Biochemist: The site on this bacterial RNA-binding protein mixes charged and hydrophobic side chains on its strands, beside a loop bearing a tyrosine. How does a nanobody cover the greasy parts while satisfying the polar ones?

The target: MEHELKILPQYFEEVKNRNKTFELREDHRNYKVGDTLRLLEFDNDQYTGRACNRTILYILKDVEQYGLKKGFVILAMK

The starting nanobody, numbered sequentially rather than by an antibody scheme: QVQLVESGGGLVQAGGSLRLSCAASGSISNFYLVGWYRQAPGKQRELVAAITKLGKTSYADSVKGRFTLSRDNAKNTVYLQMNSLKPEDTAVYYCNVGQETSYWGQGTQVTVSS

Co-folded model of the target and the binder:
Amino acid sequence: MEHELKILPQYFEEVKNRNKTFELREDHRNYKVGDTLRLLEFDNDQYTGRACNRTILYILKDVEQYGLKKGFVILAMK
Amino acid sequence: QVQLVESGGGLVQAGGSLRLSCAASGSISNFYLVGWYRQAPGKQRELVAAITKLGKTSYADSVKGRFTLSRDNAKNTVYLQMNSLKPEDTAVYYCNVGQETSYWGQGTQVTVSS
């Protein structure tokens, strides 16, 4: 499955340079390990023209005891 | 290596229309964001419109409502329909992709006379 996600420029830069290897998202999309994240840089109601792909490796969910709000997931990606 | 070839430019009177095509020599399905850019003499290249693999679009304010992007994955082609053209739309138009490695073609000239 492929998911198109808008991402702000400051976070896009960290994903691009491989410092940010995760996404924190509300799970409206039924993410699964092996799915593709299409991260599309988006600013001021416009795509900027930059994009990158990542593959979901692991999903952390249902851990409200660690402070993750219900319905949110952390997607580890490469 | 993917090559992108722009076509469909020409000379048109103000208020007229043109349809630009961007054809890819490789599979365009590997390009998750395709953009149309333009560069007038002495100006910086600017992104005027972008379309995602799923068909979501965005437009620069200067062309919003006048330009429309579409894609045909079966033909490996992205189209830019340009309506209500103005002299300030005169430029060389290029298509390109949003991945780290960008490949620029020769572009296609659009000239709008008043």

Structural biologist: Every structure and binding outcome here is a prediction from modeled complexes, not a measurement. Initially, the binder's CDR1 meets target Arg38, Tyr47, Gly49 and Asn53, while CDR2 runs from target Glu2 and Glu4 to Tyr47. This design is our first baseline.

Biochemist: Does changing the binder's leucine 54 to isoleucine, in CDR2, hurt or help binding?

Structural biologist: Neither, by prediction, so the baseline stays. Isoleucine still rests against target Glu4. The backbone hydrogen bonds from binder positions 53 and 54 to Glu4 disappear, while binder Leu33 gains contact with target Leu40, perhaps compensating.

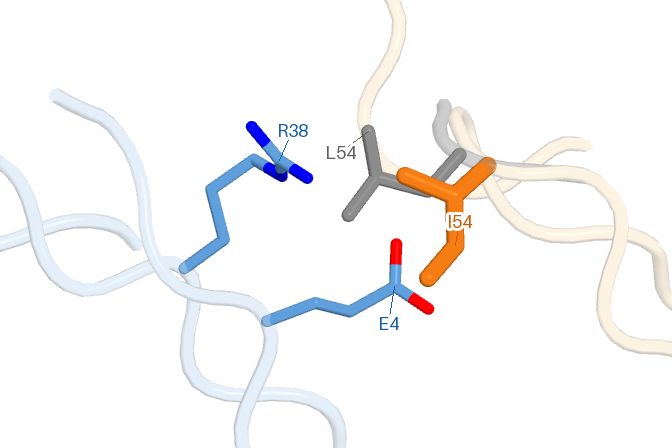
Leucine 54 to isoleucine near target Glu4 and Arg38, with the old side chain gray, the new one orange and target residues blue. Here and below, any dashes link polar atoms that lie close in one sampled model; only those that persist from model to model count as bonds in the text.

Biochemist: Is leucine 33 to glutamine in CDR1, with alanine 50 to tyrosine in CDR2, worth pursuing?

Structural biologist: No, predicted binding is far worse, with no reliable pose. Leu33 covers target Tyr47 and Gly49, and Ala50 grazes Tyr47. Added polarity or added bulk could spoil that patch.

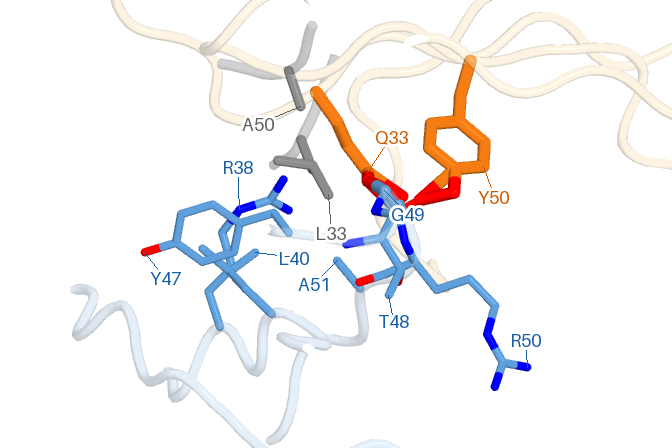
Leucine 33 to glutamine and alanine 50 to tyrosine, near target Tyr47 and Gly49.

Biochemist: Would leucine 54 to arginine, threonine 57 to isoleucine and glutamate 100 to glutamine mature affinity?

Structural biologist: No, predicted affinity erodes sharply, and the docking is uncertain. The mutant gives up leucine's fit against target Glu4 and the salt bridge from CDR3's Glu100 to target Lys16, but blame cannot be apportioned.

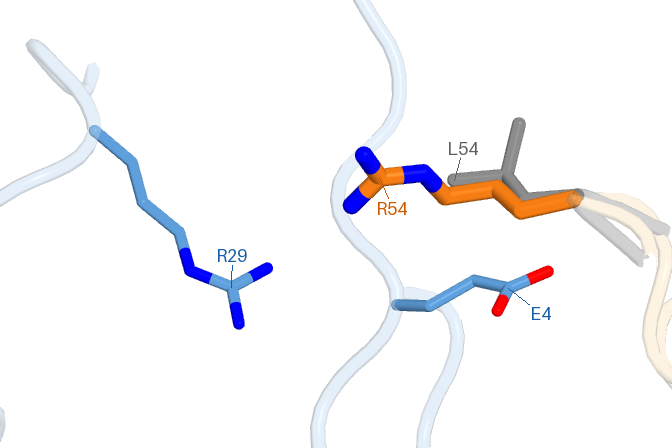
Leucine 54 to arginine, near target Glu4 and Arg29.

Biochemist: With lysine 53 to arginine, lysine 56 to aspartate and serine 58 to arginine, does CDR2 lose or gain affinity?

Structural biologist: It loses heavily in the prediction, and no dependable complex emerges. In the baseline, Lys53 pairs with target Glu2, Lys56 lies against target Tyr47, and Ser58 hydrogen-bonds to that tyrosine's backbone. Disturbing all three may be too much.

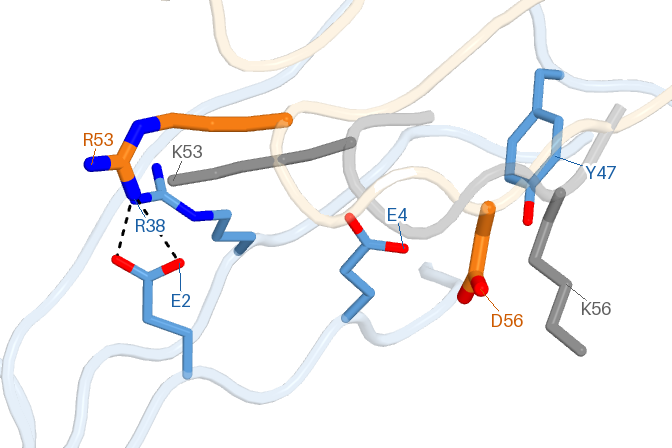
Lysine 53 to arginine and lysine 56 to aspartate, with target Glu2, Glu4 and Tyr47.

Biochemist: Do serine 29 to tyrosine, threonine 52 to arginine and glycine 98 to aspartate undermine the baseline?

Structural biologist: Yes, severely, by prediction, leaving no trustworthy pose. Ser29 and Gly98 contribute little contact, but Thr52 hydrogen-bonds to target Glu4 and nestles against Leu40 and Tyr47. Arginine may not fit there, despite its complementary charge.

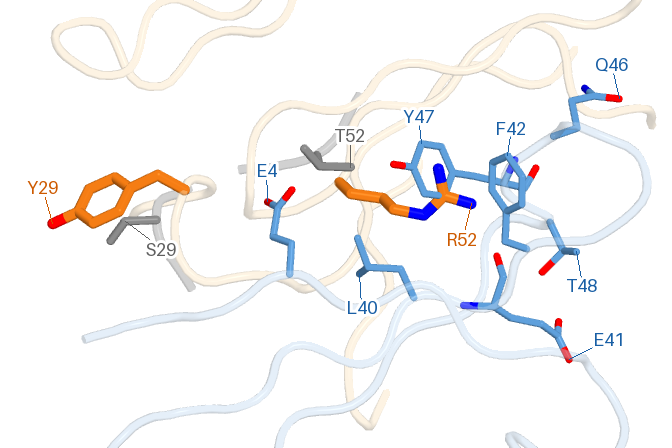
Threonine 52 to arginine and serine 29 to tyrosine, overlaid on the baseline pose, with target Glu4, Leu40 and Tyr47.

Biochemist: Do threonine 57 to leucine and glutamate 100 to glutamine help or hurt?

Structural biologist: Neither, as modeled, and the baseline stands. Gln100 trades the salt bridge for a backbone hydrogen bond with target Lys16, so that charge pair looks dispensable. The pose shifts: binder Tyr37 picks up target Tyr47 and Thr48, while binder Leu47, Lys56 and Ser58 each lose a contact with that loop.

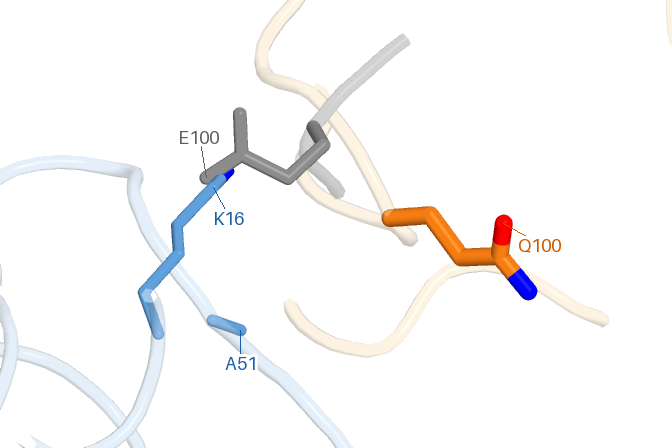
Glutamate 100 to glutamine, with target Lys16 and Ala51.

Biochemist: Is a mutant with serine 29 to aspartate, serine 58 to valine and tyrosine 59 to phenylalanine worth pursuing?

Structural biologist: No, it is expected to bind far worse, and its placement is unresolved. Valine lacks the hydroxyl with which Ser58 can bond to target Tyr47's backbone. That is a plausible cause, since Ser29 has no steady partner and Tyr59 only brushes target Gln46.

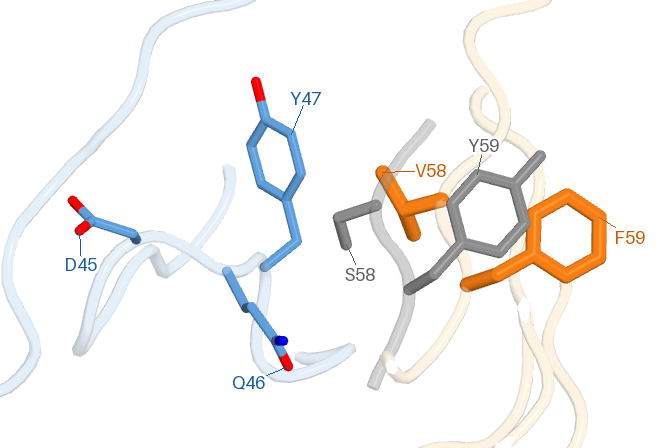
Serine 58 to valine and tyrosine 59 to phenylalanine, beside target Asp45, Gln46 and Tyr47.

Biochemist: Would leucine 33 to tryptophan count as affinity maturation?

Structural biologist: No, computed affinity falls, and the pose becomes doubtful. Tryptophan keeps the position hydrophobic, so its large ring probably exceeds the room over target Tyr47 and Gly49.

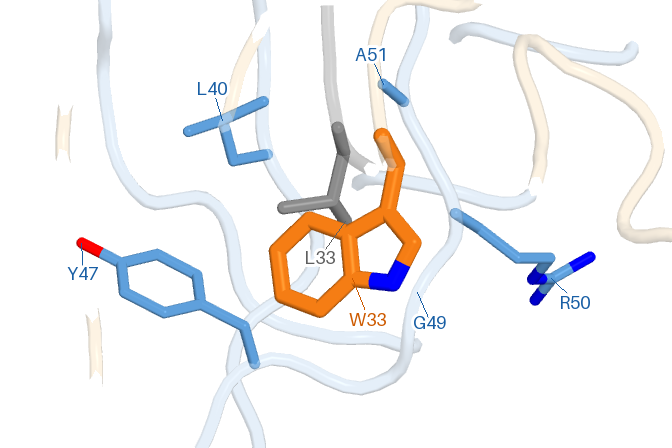
Leucine 33 to tryptophan, near target Leu40, Tyr47 and Gly49.

Biochemist: Is affinity lost or gained with leucine 33 to asparagine, lysine 56 to valine and threonine 57 to leucine?

Structural biologist: A large loss is predicted, without a credible complex. Leu57 was tolerated earlier, so suspicion falls on the polar Asn33 and shorter Val56, which both replace side chains lying against target Tyr47.

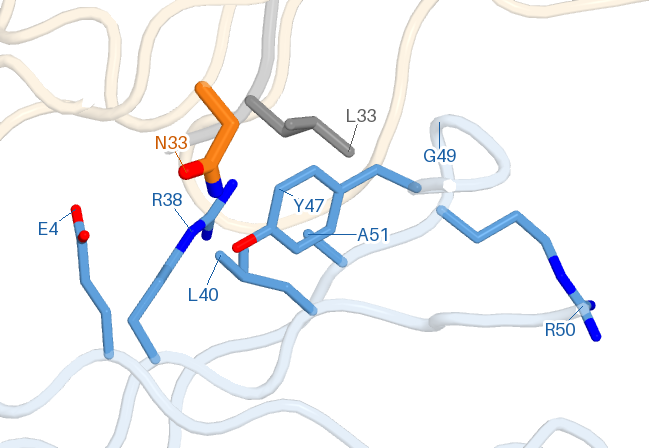
Leucine 33 to asparagine, near target Leu40, Tyr47 and Gly49.

Biochemist: Do threonine 52 to tyrosine and tyrosine 59 to lysine undermine what the baseline does well?

Structural biologist: Yes, modeled binding drops steeply, with no settled pose. Again a bulky residue takes Thr52's place among target Glu4, Leu40 and Tyr47. Crowding is a reasonable inference, although Lys59 may contribute.

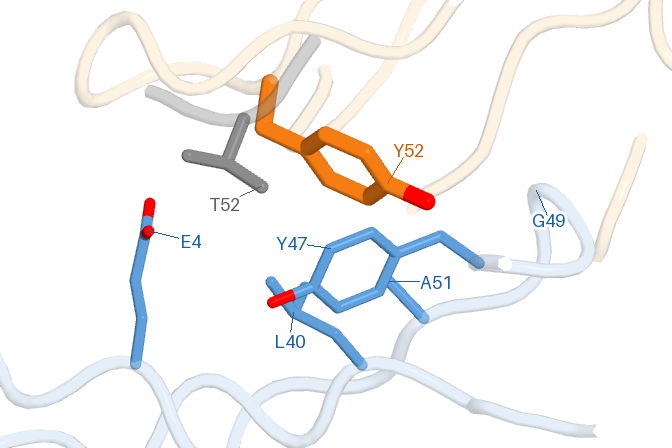
Threonine 52 to tyrosine, among target Glu4, Leu40 and Tyr47.

Biochemist: Does leucine 33 to isoleucine hurt or help?

Structural biologist: It helps predicted binding and becomes the baseline. The partners remain target Tyr47 and Gly49, so the contacts alone don't explain the gain. Isoleucine keeps leucine's size and hydrophobicity but branches nearer the backbone, which may fit more snugly.

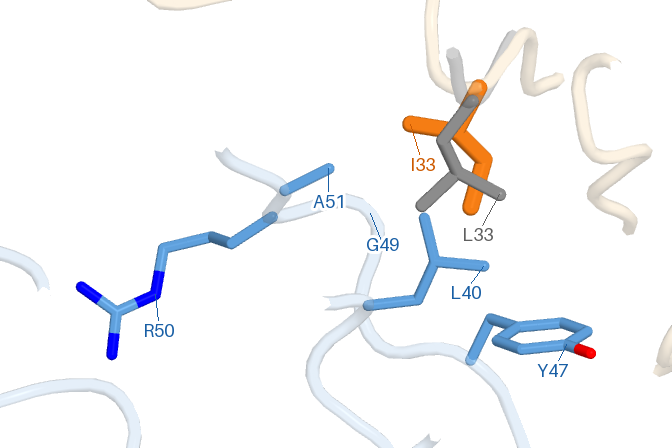
Leucine 33 to isoleucine, against target Tyr47 and Gly49.

Biochemist: Are tyrosine 32 to tryptophan in CDR1 and glycine 98 to arginine in CDR3 worth pursuing?

Structural biologist: Yes, predicted binding is far better, and both enter the baseline. Trp32 covers target Arg38, Ala51, Cys52 and Asn53, as tyrosine did, but gives up the hydrogen bond to Asn53. Arg98 skims target Gly49 and Ala51, and binder Lys53 stops pressing on the like-charged Arg38. The broader ring may cover the strands better, though the replacements share the credit.

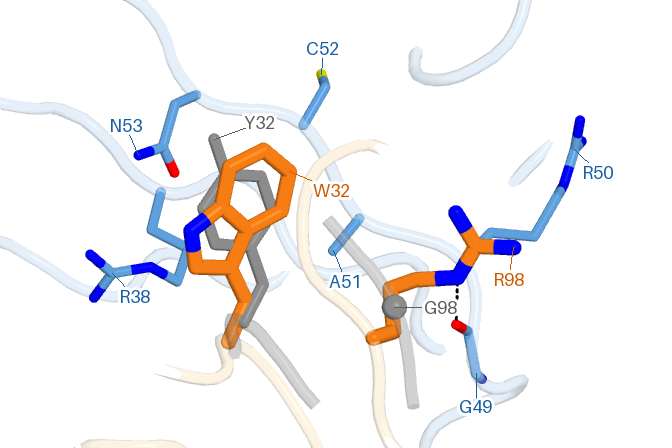
Tyrosine 32 to tryptophan and glycine 98 to arginine, with target Arg38, Gly49, Ala51 and Asn53.

Biochemist: Would alanine 50 to glycine and serine 58 to glycine mature affinity?

Structural biologist: No, computed affinity erodes badly. Position 50 loses its light touch on target Tyr47, and position 58 loses its hydrogen bond and close fit to that loop. New contacts elsewhere, including binder Ile33 with target Leu40, apparently cannot compensate. Glycines may also loosen CDR2.

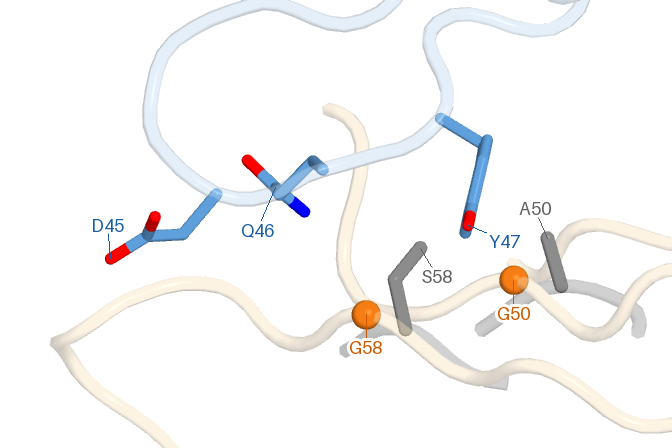
Serine 58 to glycine and alanine 50 to glycine, beside target Asp45, Gln46 and Tyr47.

Biochemist: Do tryptophan 32 to tyrosine and isoleucine 33 to leucine lose or gain affinity?

Structural biologist: They lose it, by prediction. Tyr32 regains the hydrogen bond to target Asn53 but lets go of Cys52, while Leu33 keeps the same partners. Arg98 remains, so the Trp32 and Ile33 pair matters, and its fit seems to outweigh that bond.

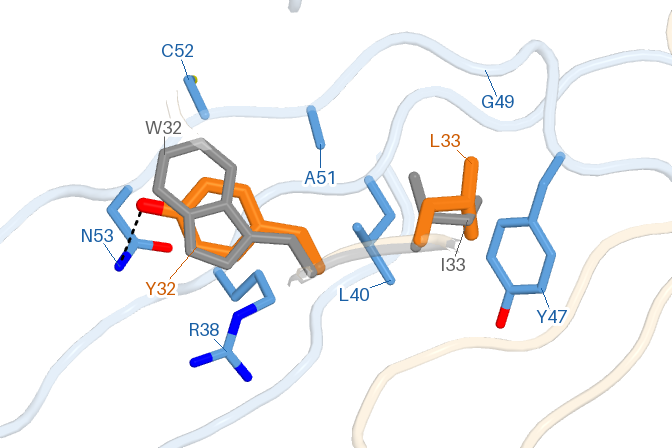
Tryptophan 32 to tyrosine and isoleucine 33 to leucine, with target Arg38, Tyr47, Cys52 and Asn53.

Biochemist: Do isoleucine 33 to aspartate, threonine 57 to arginine and tyrosine 59 to glycine undermine the baseline?

Structural biologist: Yes, predicted binding suffers greatly, and no pose is convincing. Aspartate would put a charge against target Tyr47 and Gly49, where shedding water is probably costly. The other positions only graze the target, but could affect CDR2's shape.

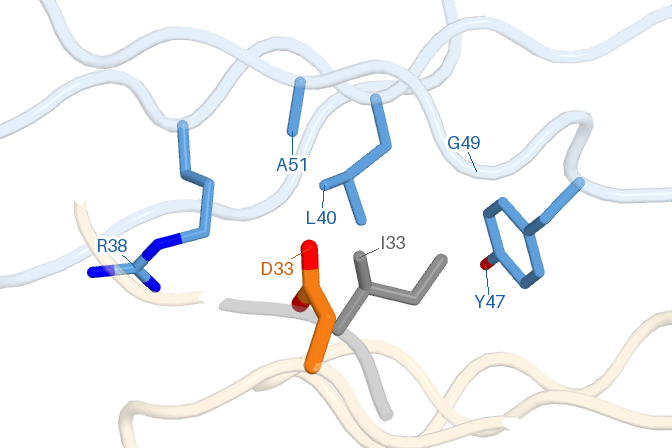
Isoleucine 33 to aspartate, overlaid on the baseline pose, near target Tyr47 and Gly49.

Biochemist: Do leucine 54 to tyrosine, threonine 57 to proline and arginine 98 to phenylalanine help or hurt?

Structural biologist: They hurt greatly in the model, leaving the docking unclear. Tyrosine may crowd target Glu4, proline may distort CDR2, and phenylalanine removes a polar group near target Gly49. None is isolated.

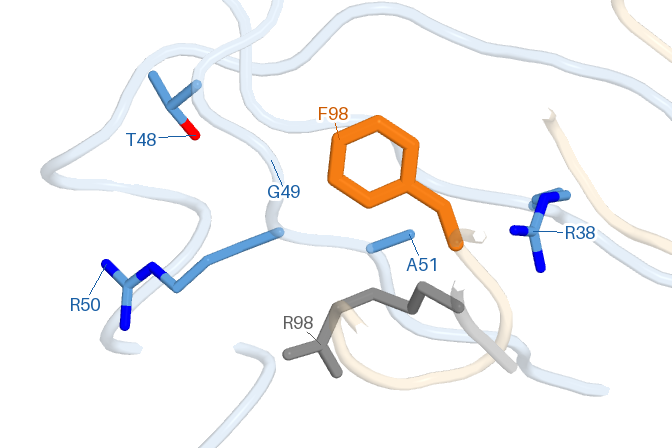
Arginine 98 to phenylalanine, near target Gly49, Arg50 and Ala51.

Biochemist: Is threonine 57 to isoleucine, with glutamine 99 to asparagine and threonine 101 to asparagine in CDR3, worth pursuing?

Structural biologist: Yes, it is predicted to bind better, and all three are kept. Ile57 only brushes target Tyr47, like threonine, and neither asparagine has a steady partner, so direct contacts don't explain the improvement.

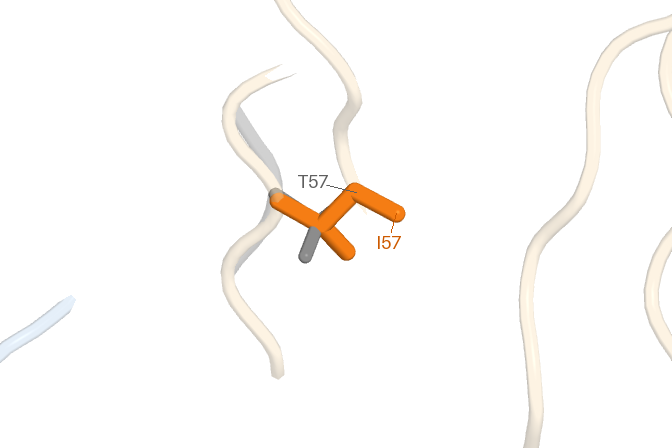
Threonine 57 to isoleucine, with no target residue close enough to draw.

Biochemist: Which design is best overall?

Structural biologist: That last mutant, carrying Trp32, Ile33, Ile57, Arg98, Asn99 and Asn101. Its predicted binding is far better than the start's. In its confidently modeled interface, Arg98 hydrogen-bonds to target Gly49's backbone, and framework Lys64 forms a salt bridge with target Asp45.

Its sequence: QVQLVESGGGLVQAGGSLRLSCAASGSISNFWIVGWYRQAPGKQRELVAAITKLGKISYADSVKGRFTLSRDNAKNTVYLQMNSLKPEDTAVYYCNVRNENSYWGQGTQVTVSS

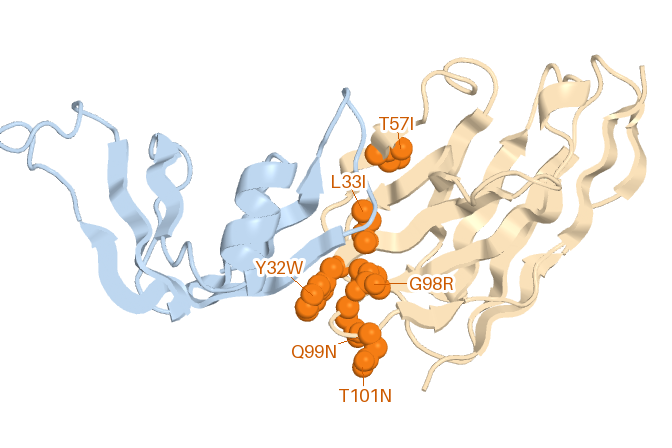
The final complex, with the target pale blue, the binder pale orange and side chains that differ from the start as orange spheres.

Biochemist: So what does this target want from a binder?

Structural biologist: The predictions favor a broad aromatic at binder position 32, over target Arg38 and Ala51 through Asn53, with a medium-sized, branched hydrophobe at 33, against target Tyr47 and Gly49. Isoleucine does best there, and arginine at 98 accompanies Trp32 well.

In CDR2, they favor keeping small hydroxyl-bearing residues at 52 and 58, bonding to target Glu4 and Tyr47's backbone. Lys53 serves target Glu2, an aliphatic residue at 54 rests on Glu4, and Lys56 flanks Tyr47.

They disfavor tryptophan at 33. Polar residues at 33, bulk at 52 and replacing Ser58 also look unwise, though that evidence comes only from combined replacements.